A protein surface that mixes leucines with charged side chains poses an awkward problem: a binder has to cover the greasy patches without stranding a charge away from water. The site here, formed by helices and loops of a DUF4065 domain-containing protein from Acinetobacter, was such a surface, and the binder was a nanobody.

Target sequence: MNNYSAMDVANFIVWYANNVLNRKSLTPLKLQKILYYVQGTFLADHNRPLFNEAIQKWQYGPVVPSVYFEFKDYGISHIDRPRSTFSFQQSEEGGLGFKFDDFDHTKIAVDSLVFNHISKVVELLIDERPFDLVNKTHAEIMWSRDQEKILNGIRDIEYCNEEVAQYFKENPLF

Starting nanobody sequence: DVQLQASGGGSVQAGGSLRLSCVASQNVFGTLMSGWYRQVPGSQRERVALIGTVVIEYAGSVEGRFTISRDNAKNSIYLQMNNLKPEDSAVYYCRAGVANPYWGQGTQVTVSS

This is the structural model for those sequences.
Amino acid sequence: MNNYSAMDVANFIVWYANNVLNRKSLTPLKLQKILYYVQGTFLADHNRPLFNEAIQKWQYGPVVPSVYFEFKDYGISHIDRPRSTFSFQQSEEGGLGFKFDDFDHTKIAVDSLVFNHISKVVELLIDERPFDLVNKTHAEIMWSRDQEKILNGIRDIEYCNEEVAQYFKENPLF
Amino acid sequence: DVQLQASGGGSVQAGGSLRLSCVASQNVFGTLMSGWYRQVPGSQRERVALIGTVVIEYAGSVEGRFTISRDNAKNSIYLQMNNLKPEDSAVYYCRAGVANPYWGQGTQVTVSS
């Protein structure tokens, strides 16, 4: 079983939207919603998370904070390319070094279960208006139940994977 | 506002063919995920086929017999239905979009044995 980070999945969404679908409409807000639906439908279909980072309940719906901080500088603009990832590695001299890895879409593309899942969700949602997606997430019980806390500024409220899985088993995306 | 108009239904003998059409008042099929659903009275609508930019999927019960297609110049999607069976009898609905979906009014397909 391959183990992906939320950034791996987000970078693939960005790559697929730009390079397969040739879209210019993938904003940071829309990326977060697509990332949420990828995870939520994966939980429902496969009874395990695609990535282990928690999804938080923010004012404008679900957010993975690490992905938010990587792409926030695009503001309301289209995200035109994946971001390099940063890692520590042990150098040949025995010290710690830093490595920036360029995104390589083929790592997900050869994993046909994950590739087919992500690509389908991206195609389902990429052309939706960003605030229509926000409103959709607000209508889901997982978010709406916590609305008062979220709007009063309580932070770090997380989605529960078991609850999300059950919700999307009962409410298919398409 | 976007209007979807479905047509092409009718009565046919088992083994026959029909072609459904759905025309949109605006260009939604070139951008939104789109598809065909069907419903018999008393049941939930079931997805028959979907079409995106790259992705095309069919329900297992119609795979190999039905073909979804799109003509962006005519703002239309189609469902070619071959080798029809009595169990394909239903009202067929076209759909565009996920978060705020647009639906056609439906077109009746009746397959007699």

All structures, and all gains and losses described here, were computational estimates rather than measurements. Residues are numbered sequentially along each chain, not by an antibody scheme.

At the start, the binder's CDR2 loop lay against the target's Glu123, with hydrogen bonds from the backbone of residues 53 to 55, while its Glu57 formed a salt bridge with the target's Lys120. In CDR3, Val98 sat among the target's Leu124, Leu125, Leu173 and Phe174, the last of which also met the nanobody framework. Each design was made from, and compared with, the best one so far, called the template.

The first design changed Val55 to Ala in CDR2, and its predicted interaction lost strength against the template. Valine had packed on the target's Glu123 and hydrogen-bonded to it through the backbone, whereas alanine hardly reached it. The binder's Met33 and Tyr37 also lost contacts, suggesting that the smaller side chain loosened the wider fit.

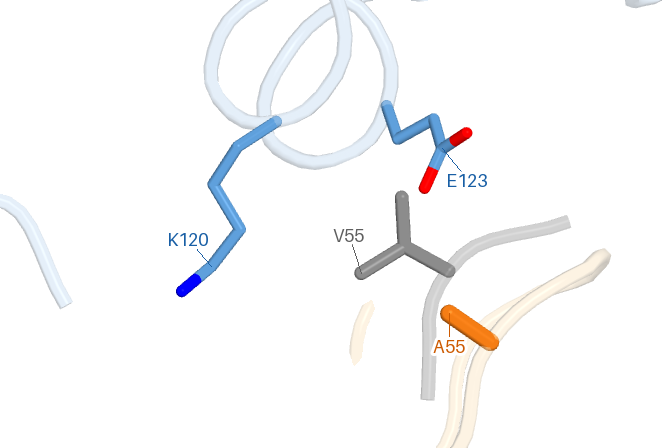
Val55 to Ala beside the target's Lys120 and Glu123, with the old side chain gray, the new one orange and target residues blue. Only one of the repeated predictions is pictured each time, with dashes for its possible hydrogen bonds; the text follows the consensus of the predictions, so the two can differ.

With Val55 to Ile, the predicted affinity rose. Isoleucine kept valine's contacts with the target's Glu123 and also reached Lys120. Both residues carry methylene groups below their charged tips, and the extra carbon probably covered more of this nonpolar surface. This design became the template.

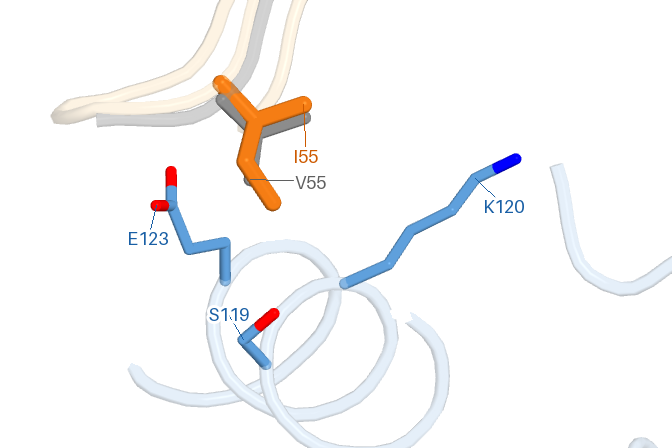
Val55 to Ile near the target's Ser119, Lys120 and Glu123.

Next came Ile55 to Gly: probably a far worse binder. Glycine held no steady contact with the target, losing even the backbone hydrogen bond to Glu123, and the binder's Leu32, Arg47 and Thr53 lost packing too. A branched side chain here may have steadied the backbone as well as supplying surface.

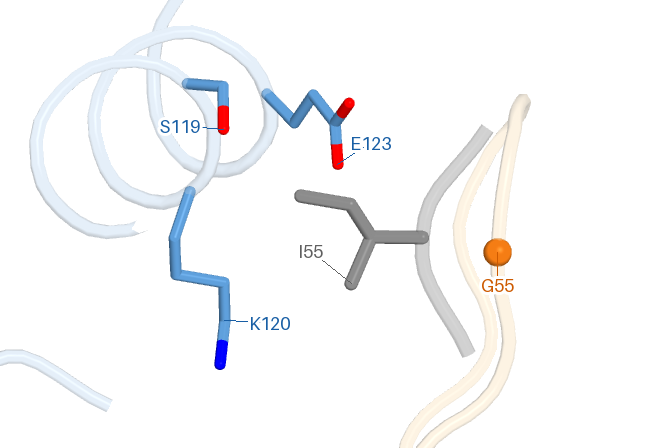
Ile55 to Gly near the target's Ser119, Lys120 and Glu123.

Together, Thr31 to Asn in CDR1 and Thr53 to Ile and Val54 to Ile in CDR2 seemed to help predicted binding. Position 53 traded a hydrogen bond to the target's Arg23 for packing against it, and Ile54 joined it on the target's Leu21. Asn31 largely gave up threonine's contact with the target's Asp127. Better hydrophobic cover was a plausible cause, though no edit was isolated. All three entered the template.

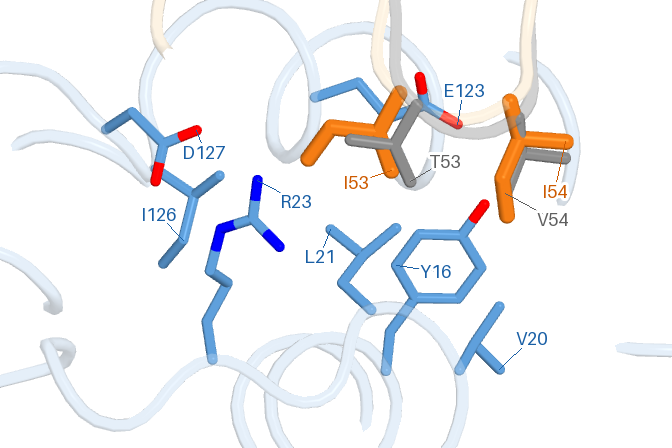
Thr53 to Ile and Val54 to Ile near the target's Leu21, Arg23 and Glu123.

If Ser34 to Phe, Ile54 to Val and Val98 to Pro were made together, binding would probably be compromised. Phe34, in CDR1, found no steady partner, and Val54 fell short of the target's Leu21. Proline, which has no backbone NH, lost valine's hydrogen bond to the target's Glu128, along with packing on Leu125, Leu173 and Phe174. Any of these could have contributed.

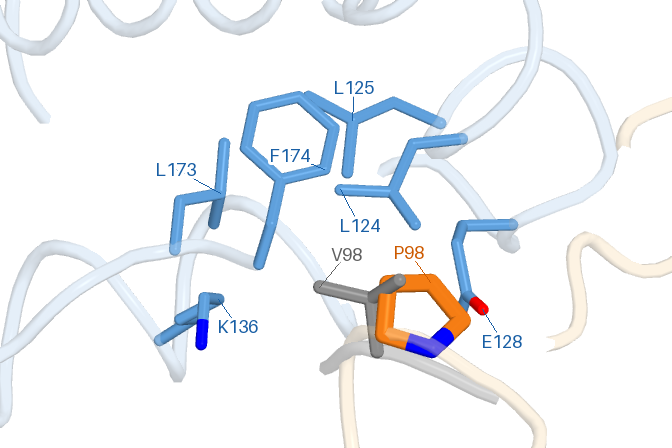
Val98 to Pro near the target's Leu124, Leu125 and Glu128.

The design carrying Val98 to Lys and Ala99 to Asn lost a great deal of predicted strength against the template. No reliable binding pose emerged, so any explanation rested on the old contacts. Valine had occupied a hydrophobic patch, and alanine had fitted against the target's Asp132, Leu133 and Lys136. Larger, polar side chains may have suited neither place.

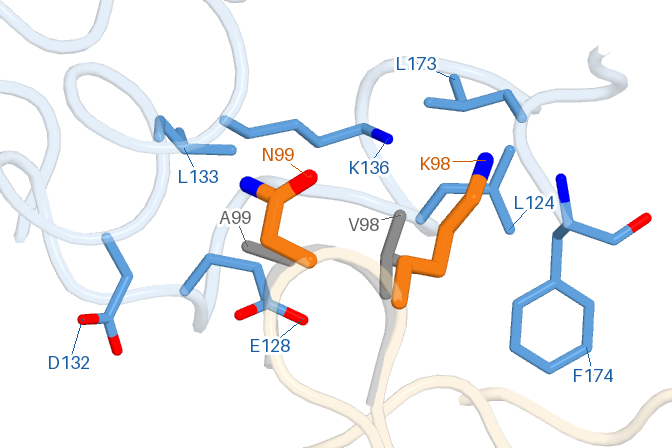
Val98 to Lys and Ala99 to Asn, laid onto the template's pose, near the target's Leu124, Asp132 and Lys136.

With Glu57 to Gln and Val98 to Pro, the predicted affinity fell steeply. Neutral glutamine reduced the salt bridge with the target's Lys120 to a hydrogen bond. Proline lost the hydrophobic patch and the backbone bond, packing only on the target's Glu128. Since CDR2 and CDR3 both suffered, the value of the salt bridge alone remained unknown.

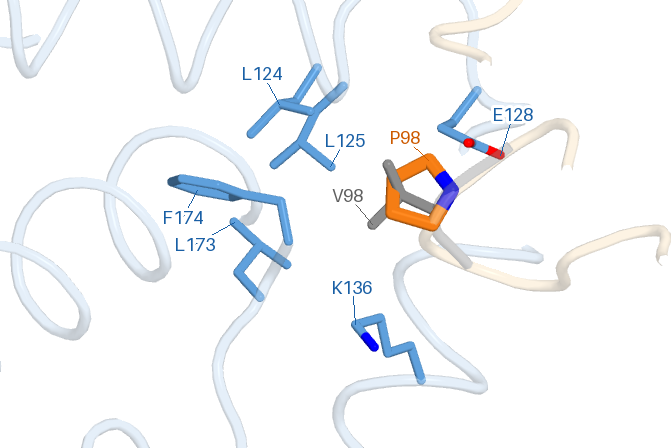
Val98 to Pro near the target's Leu125, Glu128 and Leu173.

Then came Ser34 to Arg with Leu50 to Val: probably a better binder. Serine had merely grazed the target's Phe174, but arginine was long enough to pack on Leu124 and hydrogen-bond to the backbone of Glu123. Val50, in CDR2, kept leucine's contact with Phe174, while the binder's Met33 left the interface. The smaller valine may have made room for arginine, but the two were not tested apart. Both were carried forward.

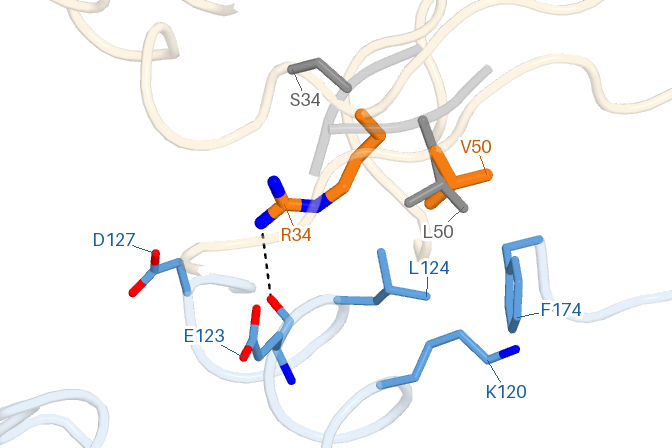
Ser34 to Arg and Leu50 to Val near the target's Glu123, Leu124 and Phe174.

Pairing Ile54 to Thr with Arg95 to Tyr seemed to hurt predicted binding. Threonine added a hydrogen bond to the target's Glu123 but gave up Leu21. In CDR3, Arg95 had by now only brushed the target's Leu173 and Phe174, and tyrosine made no lasting contact. The new bond, which would compete with water, apparently did not repay the losses.

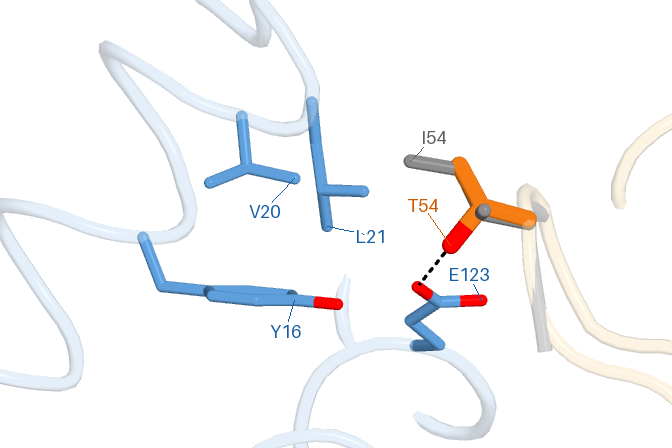
Ile54 to Thr near the target's Val20, Leu21 and Glu123.

If Val98 to Tyr and Ala99 to Tyr were introduced, binding would probably be severely compromised. The model could not place this design on the target with confidence. Two aromatic rings were perhaps too bulky for the spaces that valine and alanine had filled beside the target's Leu125, Leu133 and Leu173.

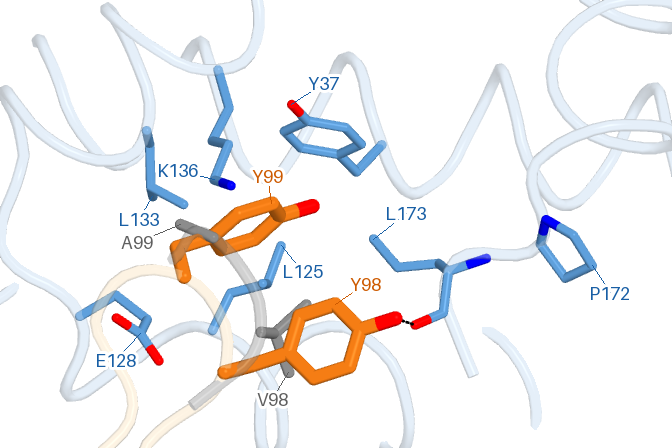
Val98 to Tyr and Ala99 to Tyr near the target's Leu125, Leu133 and Leu173.

The interaction made by the design with Asn31 to Val, Ile53 to Thr and Ile54 to Val was predicted to weaken. Val31 made no steady contact, where asparagine had made little. Thr53 regained its hydrogen bond to the target's Arg23 but stopped packing on it and on Glu123, and Val54 lost Leu21. Undoing both CDR2 edits thus supported the idea that the isoleucines had driven the earlier gain.

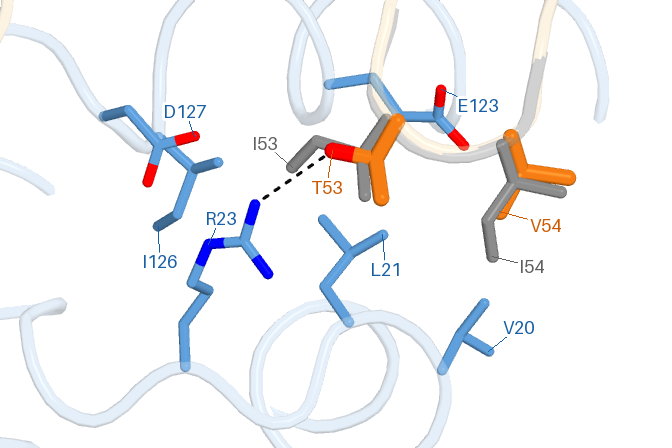
Ile53 to Thr and Ile54 to Val near the target's Leu21, Arg23 and Glu123.

With Val98 to Asp alone, the predicted affinity dropped sharply. The backbone bond to the target's Glu128 survived, but packing on Leu173 went, as did the bond from the binder's Arg34 to Glu123. A carboxylate pressed against the target's Leu125 and Glu128 probably paid both for shedding water and for meeting a like charge.

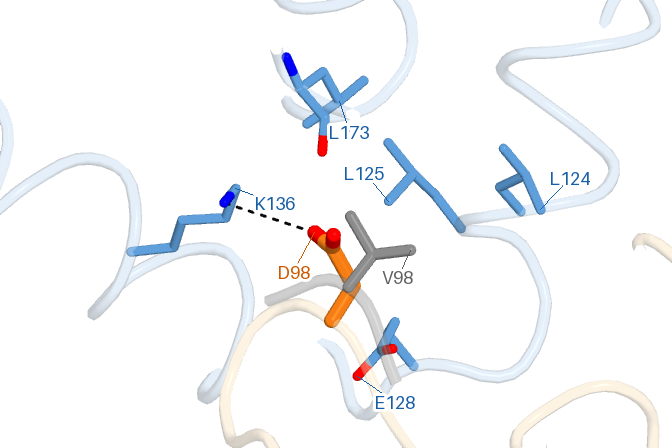
Val98 to Asp near the target's Leu125, Glu128 and Leu173.

Another design combined Ile53 to Leu, Arg95 to Tyr and Val98 to Ile: probably a much worse binder. Leu53 kept isoleucine's contacts, and Tyr95 again found no partner. Ile98 retained the backbone bond and exchanged the target's Leu173 for Leu124 and Phe174. These modest shifts did not explain so large a loss.

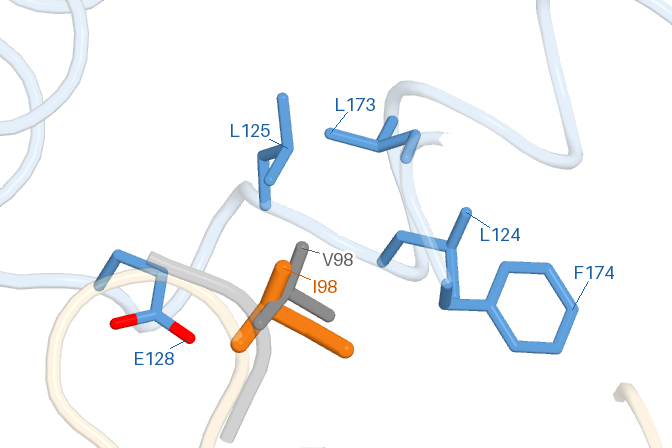
Val98 to Ile near the target's Leu124, Leu173 and Phe174.

The Gly52 to Asp edit in CDR2 seemed to hurt predicted binding badly. Glycine had only skimmed the target's Glu123 and Leu124, yet its replacement left no dependable pose. Aspartate may have been too large, been repelled by Glu123 or distorted the loop. A residue with little contact could evidently still matter.

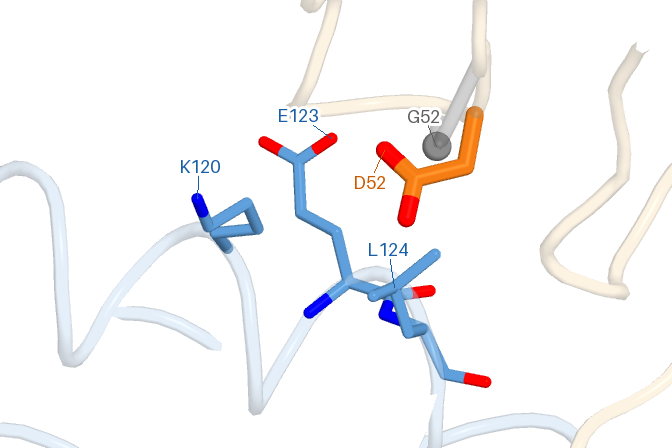
Gly52 to Asp, laid onto the template's pose, near the target's Glu123 and Leu124.

If Asn31 to Asp, Arg34 to Lys and Arg95 to Ile were combined, binding would probably be greatly impaired. Again the model settled on no convincing pose. Asp31 would bring a negative charge near the target's Asp127, lysine might not reproduce arginine's bond to the Glu123 backbone, and Ile95 removed a positive charge. Their effects could not be separated.

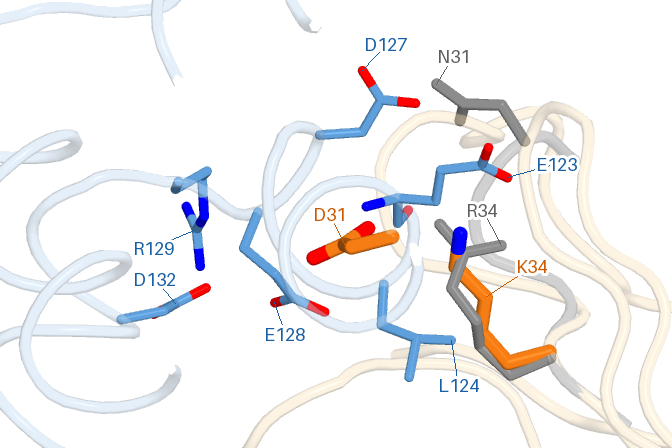
Arg34 to Lys and Asn31 to Asp, laid onto the template's pose, near the target's Glu123, Leu124 and Asp127.

The design with Ile53 to Leu and Ile54 to Leu lost predicted strength against the template. Both leucines still packed on the target's Leu21, but position 53 lost its backbone bond to Glu123, and the binder's Arg34 lost its hold on Glu123 and Leu124. Since leucine and isoleucine are isomers, shape was the likely cause: branching next to the backbone may have held CDR2 in place.

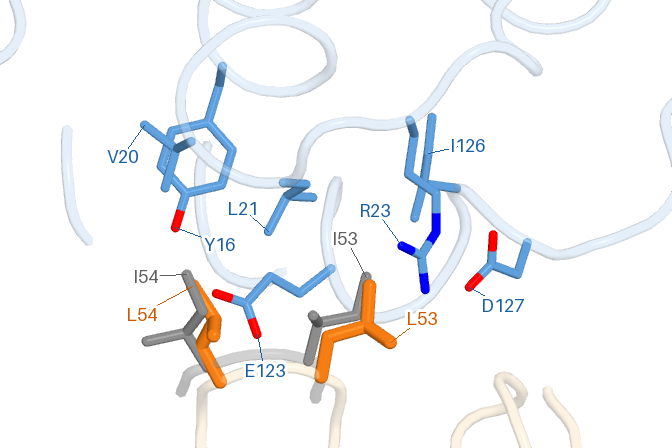
Ile53 to Leu and Ile54 to Leu near the target's Leu21, Arg23 and Glu123.

With Ile55 to Leu, Glu57 to Asp and Val98 to Ser, the predicted affinity fell. Leu55 lost the target's Ser119, while Asp57 preserved the salt bridge to Lys120. Ser98 gained a hydrogen bond to the target's Leu124 backbone but abandoned Leu125 and Leu173, and the binder's Arg34 and Arg47 lost their hydrogen bonds. New polar contacts apparently failed to compensate.

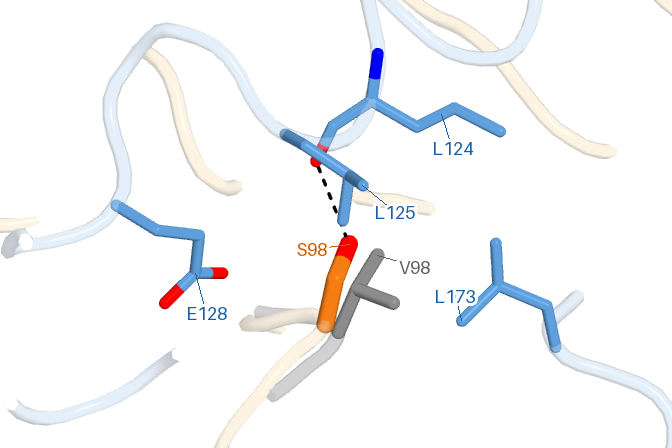
Val98 to Ser near the target's Leu124, Leu125 and Leu173.

Val98 to Pro, on its own, gave what was probably a far worse binder. This time proline still packed on the target's Leu125 and Leu173, but could not donate valine's backbone bond to Glu128. The binder's Ala99 bonded to Glu128 instead and slipped off Leu133 and Lys136, while Arg34 lost its bond to Glu123. Hydrophobic contact alone therefore seemed insufficient here.

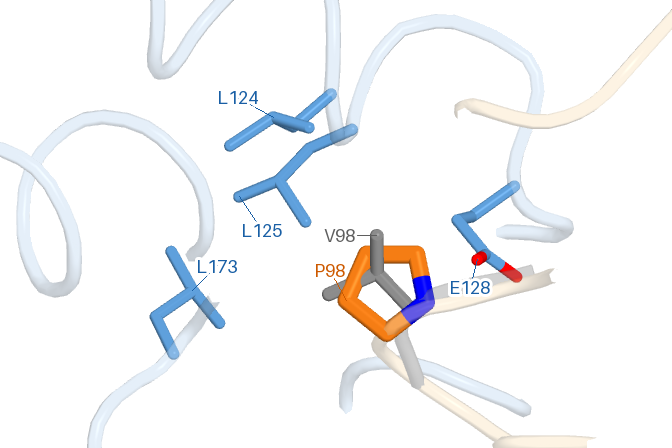
Val98 to Pro near the target's Leu125, Glu128 and Leu173.

The best design overall was the template carrying Thr31 to Asn, Ser34 to Arg, Leu50 to Val, Thr53 to Ile, Val54 to Ile and Val55 to Ile. It had a confidently modelled interface and was predicted to bind far better than the starting nanobody.

Final sequence: DVQLQASGGGSVQAGGSLRLSCVASQNVFGNLMRGWYRQVPGSQRERVAVIGIIIIEYAGSVEGRFTISRDNAKNSIYLQMNNLKPEDSAVYYCRAGVANPYWGQGTQVTVSS

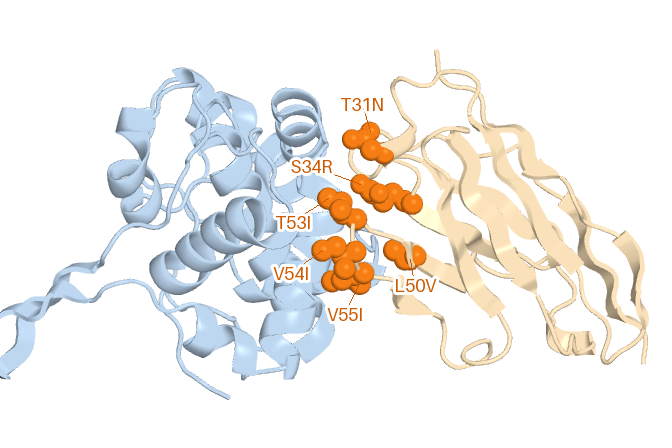
The final complex, with the target pale blue, the binder pale orange and side chains that differ from the start as orange spheres.

The predictions favored a binder with isoleucines at 53 to 55, covering the target's Leu21 and the nonpolar stems of Arg23, Lys120 and Glu123 while their backbone bonded to Glu123. They favored Arg34, together with Val50, reaching the target's Leu124 and the Glu123 backbone. In CDR3 they favored valine at 98, offering both a compact hydrophobic side chain and a backbone NH for the target's Glu128, with a small alanine beside it. The best design also kept Glu57 paired with the target's Lys120, and Tyr37 and Arg47 on its Phe174, though none of these was tested alone.

The predictions argued against shrinking residue 55, placing aspartate at 52 or 98, and putting proline at 98. Less directly, since the edits came in groups, they disfavored bulky residues at 98 and 99, leucines in place of the CDR2 isoleucines, and trading hydrophobic packing for an extra hydrogen bond.